Side-chain swaps in a minibinder against a Jannaschia DUF218 domain-containing protein

The target, a DUF218 domain-containing protein from Jannaschia: MIAAIVLGAAVRPDGTPSETLRLRCLHAADLFHRGTVDLLVPTGGGPEDRAEGRIGAALMHEAGVPMDRILPETVSTSTLSNLTHALALLPAGVEQTVLVSNRWHLPRALMIARIVGLPDPAGSGPAGQAPPLWTARQMLREGAAMAPSAVRAIRWARRSGP

The starting binder: GKEELEKMKERLYDMLMGQKKELRKMFVAELKKVVKIADDANGEGAEEKKKKTYEDVDDMLKIHKKFGEEHEKEEKKEEDKIN

Predicted starting complex, target first:
């Protein structure tokens, strides 16, 4: 069994998904429809009925994914907690995971996933449509976050793992 | 033992370095797109936009180099703590 874990992204104040969240969730729904994954885990918290994982689940269902194939995670607030909370939700028999996010975020997300022990993680992401200058700025932010993220993930794994 | 711990540290370092390398490749490729768009631009104001773009790219390259140096220092400190 293969689970797609969709990393959270902003929900707007009016409850509509950001373009980032929408594209990630639709990409995951496409993976499901192609038979690449069997289960979808949209992640991310937020106030009340606007948690990123809840809005993502609604997008996936509207895209034709059966509700019994969607496991919403609705309390996490960071890439680390997106992944650790998703890990806790995975049923027995999940042997592989596919992280769904923007492609420029996948290097850091995959590093964290391997440290925290997600099953055989791979990355997948929608084609970027944002301007290259904006995208390059995100890559700078990712580079700055890489080492601190590794440290936090290692600390979590030592506290929570054998 | 000591051999198992050292192998684990090596695996973690290789994983971190591998992902950092992938991100740097993506970053350079993205900046090349920014420059190409600016180089291909034409019409009124294109030369001023091109100049601004080159300044932005140069600034980003300086920031990237500075973060790379700072990250290497922090990674060394963390490795020393593990030892």

The site is a helical, largely nonpolar surface of the target. The binder's first helix lies against Pro107, Met111 and the stretch from Pro132 to Met146, while its second covers Leu133, Leu140, Gly143 and Ala144. The binder has 83 residues, so every residue numbered above 100 here is the target's. All structures and effects on binding are computed, not measured.

Each design is compared with the baseline, the best one up to that point, beginning with the starting binder.

For the E79L design, we'd expect stronger binding than the baseline's. Glu79, on the second helix, has no stable partner, whereas leucine grazes target Ile154, and binder Glu75 comes to rest on Ala147. The new contact is light, so the benefit may lie partly in removing a charge beside a nonpolar patch. The swap is carried forward.

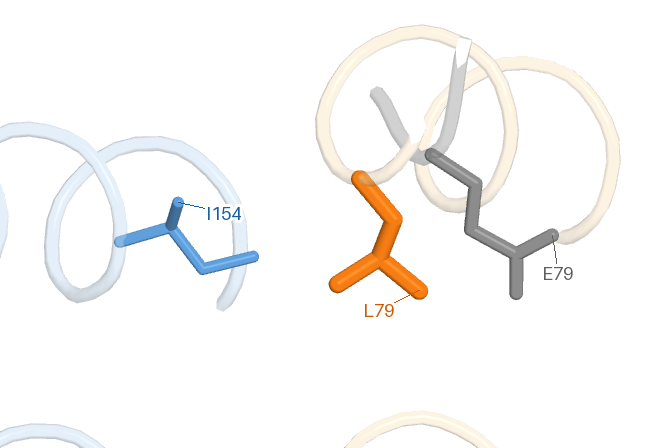
E79L beside target Ile154, with the old binder laid onto the new pose, the old side chain in gray, the new one in orange and target residues in blue. The close-ups each come from a single predicted structure, whose polar contacts are dashed; the text counts only contacts that most of the models share.

The predicted affinity of the design with F27L, D56L and F67L comes out ahead of the baseline's. On the first helix, Leu27 keeps target Ala136 and Met139 but gives up Leu140. On the second, Leu56 reaches Leu133 where aspartate had no lasting contact, and Leu67 stays on Ala144. Binder Leu31 also gains Ala136. Wider nonpolar coverage is a plausible cause, though no single swap can take the credit. All three join the baseline.

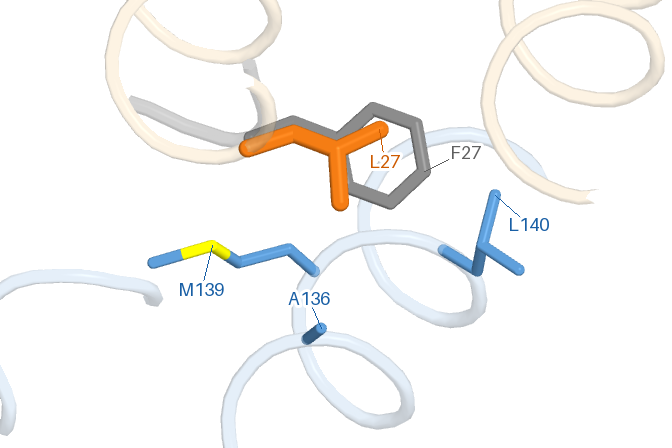
F27L with target Ala136, Met139 and Leu140.

With L23N, the binder's modelled hold on the target loosens sharply. Leu23, on the first helix, sits among target Pro107, Met139, Glu142 and Met146, and the asparagine design cannot be placed reliably. In this setting, a polar amide probably fails to make up for the lost hydrocarbon packing. The baseline stands.

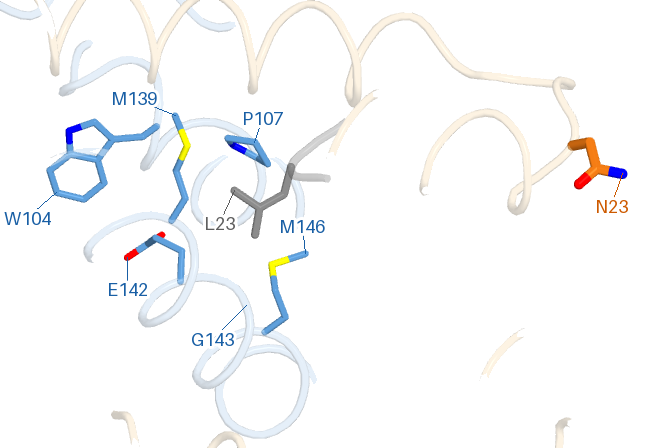
L23N laid onto the earlier design's pose, near target Pro107, Met139, Glu142 and Met146.

Combining L23Q, E30H, H64Q and H71F, we'd expect far weaker binding than the baseline's. Gln23 retains only target Pro107. His30 keeps the glutamate's partners and adds a hydrogen bond to the Pro132 backbone, Gln64 stays on Leu140, and Phe71 keeps Ala144 while trading Ala147 for Gly143. Binder Met26, Leu31 and Lys33 also shed contacts, which suggests a poorly seated first helix. None of the swaps is kept.

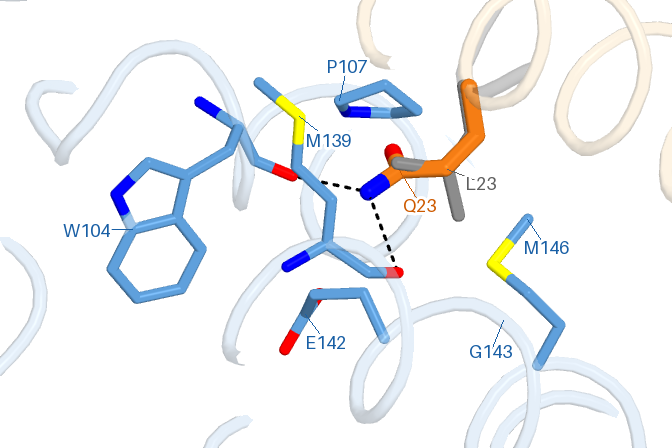
L23Q among target Trp104, Pro107, Met139, Glu142 and Met146.

The computed affinity of the K20S, M26L, E30Y and K81E design falls far behind. In the baseline, Lys20 rests on target Met146, Met26 on Arg103, Pro107 and Met139, and Glu30 on Pro132, Thr135, Ala136 and Met139, while Lys81 lies near Arg155. The new design has no dependable pose, so contacts cannot show which change does the harm. It is set aside.

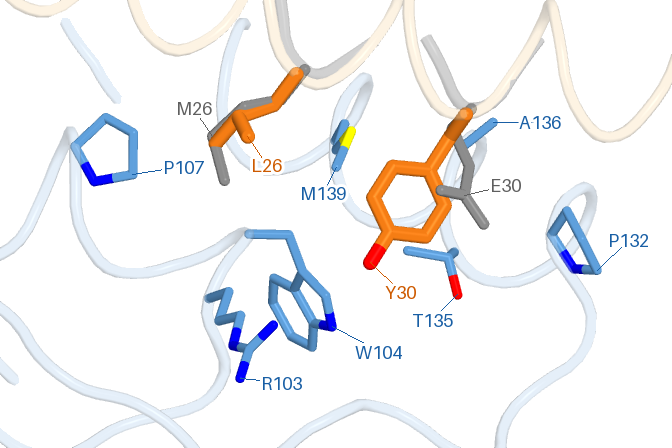
E30Y and M26L with target Arg103, Pro107, Pro132, Thr135, Ala136 and Met139.

With L23Y, I37F and H71L, the predicted hold is much looser. Tyr23 keeps most of the leucine's partners but loses target Met146, Phe37 leaves Pro132, and Leu71 keeps Ala147 without Ala144. Binder Glu30 slips off Pro132 and Ala136, and Leu31 off Ala136. The bulkier rings may be shifting the first helix away from that patch. The baseline is unchanged.

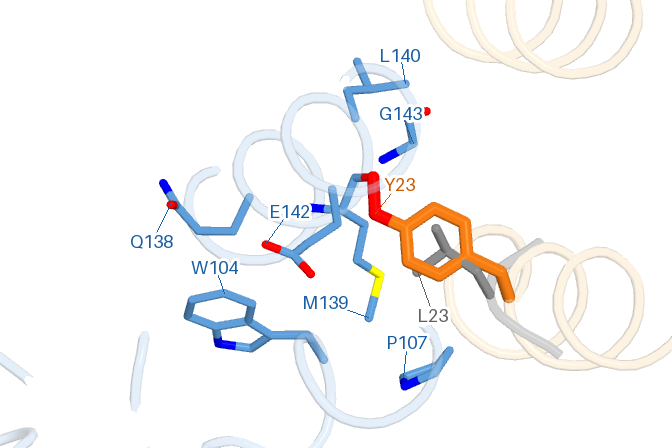
L23Y near target Trp104, Pro107, Met139 and Glu142.

For the design carrying Q19M, E30A, G45D and H71F, binding is expected to be much weaker. Met19 meets target Pro107 and Met111 as glutamine does, loop position 45 stays clear of the target, and Phe71 adds Gly143. Ala30, however, reaches only Ala136, giving up Pro132, Thr135 and Met139. Elsewhere, binder Met60 gains Leu133 and Glu78 loses Ile154. Shortening residue 30 is a likely contributor, though it is not isolated here, and the design is dropped.

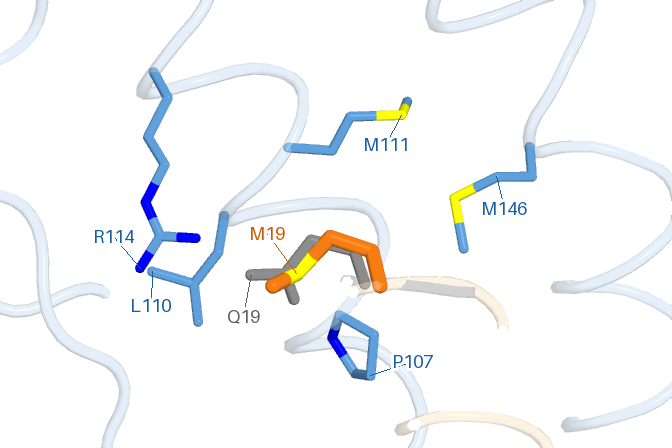
Q19M with target Pro107, Leu110, Met111, Arg114 and Met146.

Set against the baseline, the modelled affinity of L12F with K20E and I82T comes out far behind. Phe12, early in the first helix, keeps target Ile154 but loses Ile115. Glu20 still lies on Met146, and Thr82, in the binder's tail, leaves Ile154 and only brushes Arg158. Binder Met15, Glu75 and Glu78 lose contacts, while Leu16, Gln19 and Met60 gain some. Poorer cover of the two target isoleucines may outweigh those gains. These swaps are discarded.

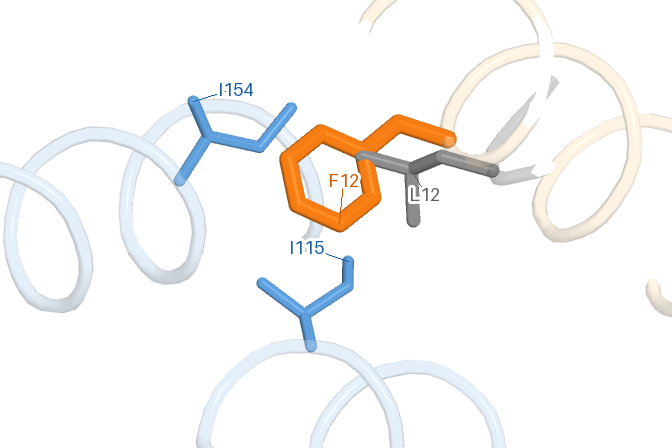
L12F with target Ile115 and Ile154.

With K81D, the computed hold is essentially unchanged. Lys81, at the end of the second helix, sits near the like charge of target Arg155. Aspartate removes that pairing and preserves the hydrogen bond from its backbone to Arg158, and binder Met26 picks up Trp104. The repulsion may cost little to begin with, perhaps because water screens it. Lys81 stays.

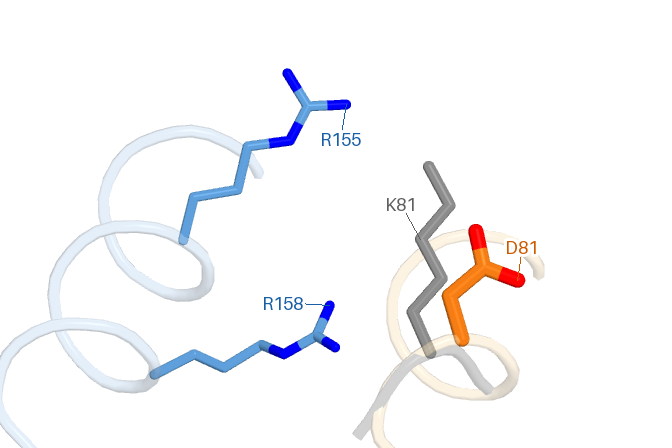
K81D beside target Arg155 and Arg158.

For M26Y, E30K, I63V and L67E together, we'd expect binding far weaker than the baseline's. The original residues cover much of the site: Met26 and Glu30 share target Met139, Ile63 rests on Leu140, and Leu67 on Ala144. No trustworthy pose emerges after the swaps. A new charge facing Ala144 and a reversed one at position 30 are both plausible causes, and the baseline is retained.

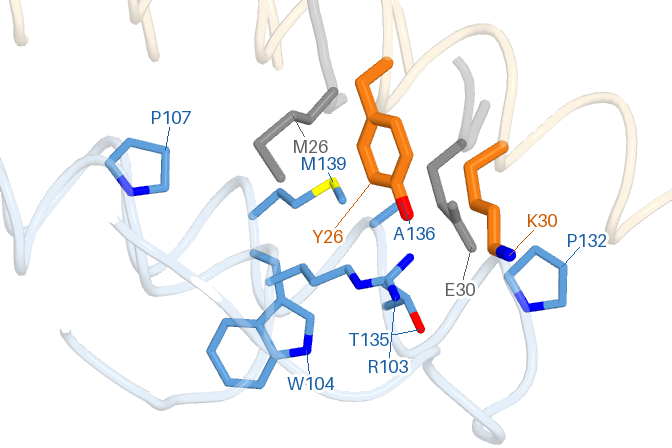
E30K and M26Y laid onto the earlier design's pose, with target Arg103, Pro107, Pro132 and Met139.

The predicted affinity of the H71Q design comes out about even with the baseline's. His71, on the second helix, lies against target Ala144 and Ala147. Glutamine keeps Ala147 and hydrogen bonds to the backbone of Gly143 and Ala144. Those bonds may only repay the cost of taking the amide out of water. The swap is not adopted.

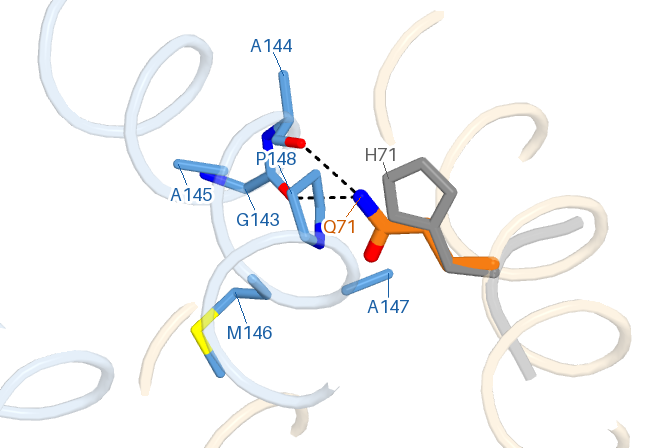
H71Q along the target stretch from Gly143 to Pro148.

With L27M, the modelled hold stays much the same. Methionine keeps target Met139 and exchanges Ala136 for Leu140, while binder Glu30 loses Pro132. This looks like an even trade between nonpolar side chains of similar size, and Leu27 remains.

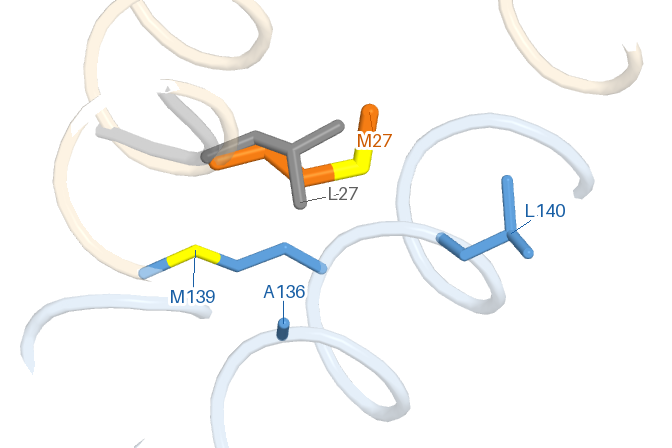
L27M with target Ala136, Met139 and Leu140.

For H71F alone, we'd expect stronger binding than the baseline's. Where histidine meets target Ala144 and Ala147, phenylalanine spans Met111, Met146 and Ala147. Binder Leu67 gains Gly143, Glu75 moves from Ala147 to Ala150, and Met15 loses Ile115. Aromatic rings pack well against methionine, which probably explains the gain. In the two earlier designs containing this swap, the ring reaches neither methionine, and the accompanying swaps presumably mask its value. H71F enters the baseline.

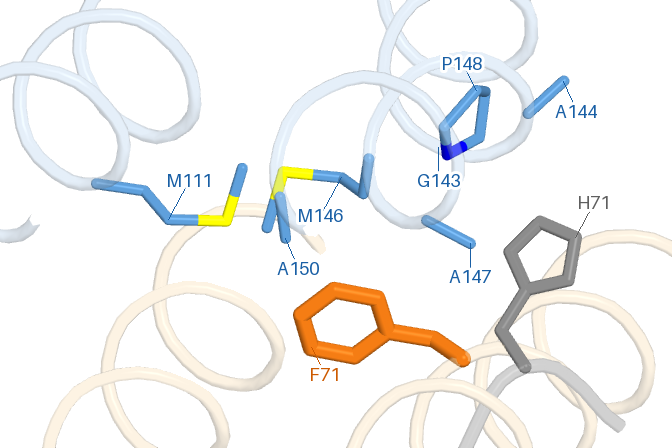
H71F with target Met111, Gly143, Ala144, Met146 and Ala147.

The computed affinity of the E30V design comes out behind this new baseline's. Valine touches the same target residues as glutamate: Pro132, Thr135, Ala136 and Met139. Farther off, binder Phe71 loses Met111, Met15 and Lys20 gain packing, and Glu78 forms a salt bridge with Arg158. The contacts offer no clear explanation, although β-branched valine is generally less suited to a helix. Glu30 is kept.

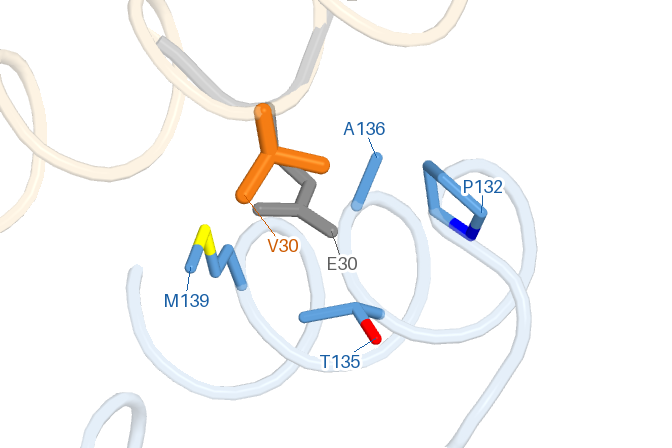
E30V with target Pro132, Thr135, Ala136 and Met139.

With H64Q, the predicted hold loosens. His64, on the second helix, rests against target Leu140, which glutamine only skims. Binder Glu75 also loses Ala150, while Glu78 pairs with Arg158. The flat ring probably covers the leucine better than a flexible amide can, and His64 stays.

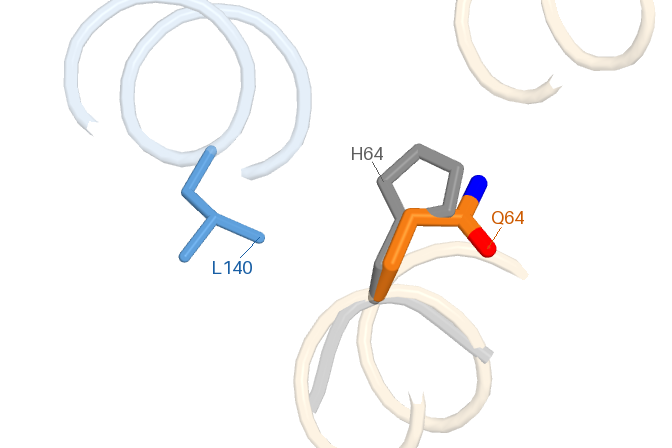
H64Q beside target Leu140.

For the design with K20F, L23N, L67F and E75I, binding is expected to be stronger than the baseline's. Lys20 hardly reaches target Met146, whereas Phe20 lies on both it and Gly143. Asn23 keeps Pro107, trades Glu142 for Met146 and hydrogen bonds to the Met139 backbone. The restored Phe67 adds Leu140 to Gly143 and Ala144, and Ile75 has less contact with Ala150 than glutamate does. Binder Glu22 gains Pro107 and Met26 gains Arg103, while Met15 loses Met111.

L23N is very costly alone on an earlier baseline, so its surroundings appear to matter. The phenylalanines may supply enough packing to hold the amide where it can bond, though the individual effects are not separated. All four swaps are carried forward.

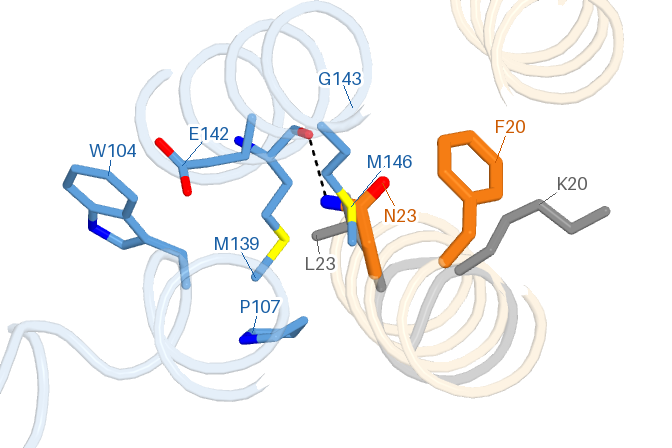
L23N and K20F with target Pro107, Met139, Glu142, Gly143 and Met146.

The modelled affinity of the K33I design is about level with the baseline's. Both side chains, late in the first helix, lean on target Pro132. The hydrocarbon stem of lysine seems to provide what isoleucine would, and Lys33 remains.

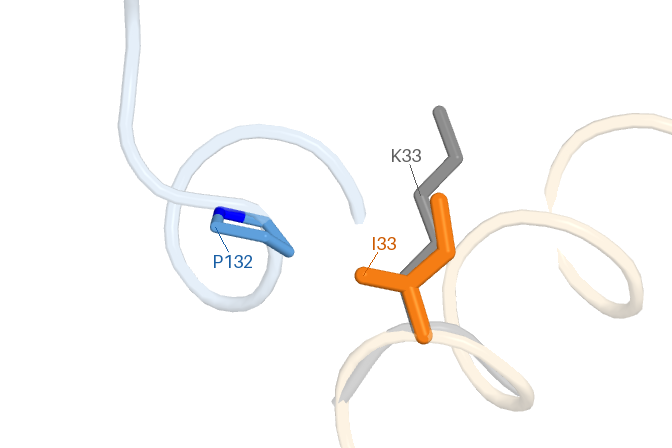
K33I beside target Pro132.

With M26G, the computed hold is about the same. Met26 lies across target Arg103, Pro107 and Met139, whereas glycine just brushes Met139, and binder Glu30 loses Pro132. The contacts do not explain why shedding this packing costs so little. The baseline keeps Met26.

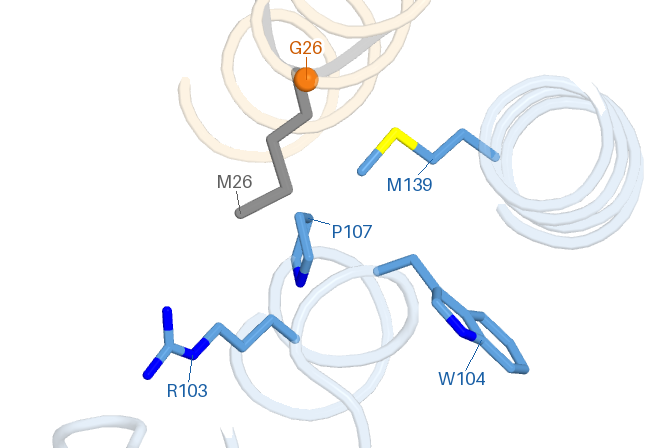
M26G with target Arg103, Trp104, Pro107 and Met139.

The best design overall carries K20F, L23N, F27L, D56L, H71F, E75I and E79L, with position 67 back at its original phenylalanine. It is predicted to bind far better than the start, and its interface is modelled with confidence.

Its sequence: GKEELEKMKERLYDMLMGQFKENRKMLVAELKKVVKIADDANGEGAEEKKKKTYELVDDMLKIHKKFGEEFEKEIKKELDKIN

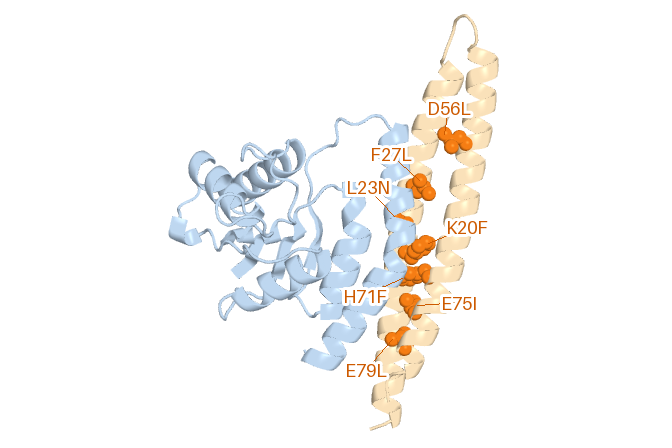
The whole final complex, with the target in pale blue, the binder in pale orange and side chains that differ from the start as orange spheres.

The predictions favor broad nonpolar coverage of this target, with aromatic rings over its small residues Gly143, Ala144 and Ala147 and the neighboring Met111 and Met146. Binder Phe71 has support from a single swap, and Phe20 and Phe67 as part of a group. Leucine is preferred to glutamate at 79, near target Ile154, and Leu56, over Leu133, belongs to another favored group. Leucine or methionine serves at 27. Polar residues have a place too: His64 is preferred to glutamine against target Leu140, and every design that replaces Glu30, beside Pro132 and Ala136, fares worse. Position 23 favors leucine when changed alone, and accepts a backbone-bonding asparagine in the design with the three phenylalanines.

The predictions argue against valine at 30, an unsupported polar swap at 23 and, less certainly because they come in groups, aromatic rings at 12, 23 or 37 and a charge at 67. They show little to gain from isoleucine at 33, a reversed charge at 81 or extra hydrogen bonds at 71, and little dependence on the side chain at 26.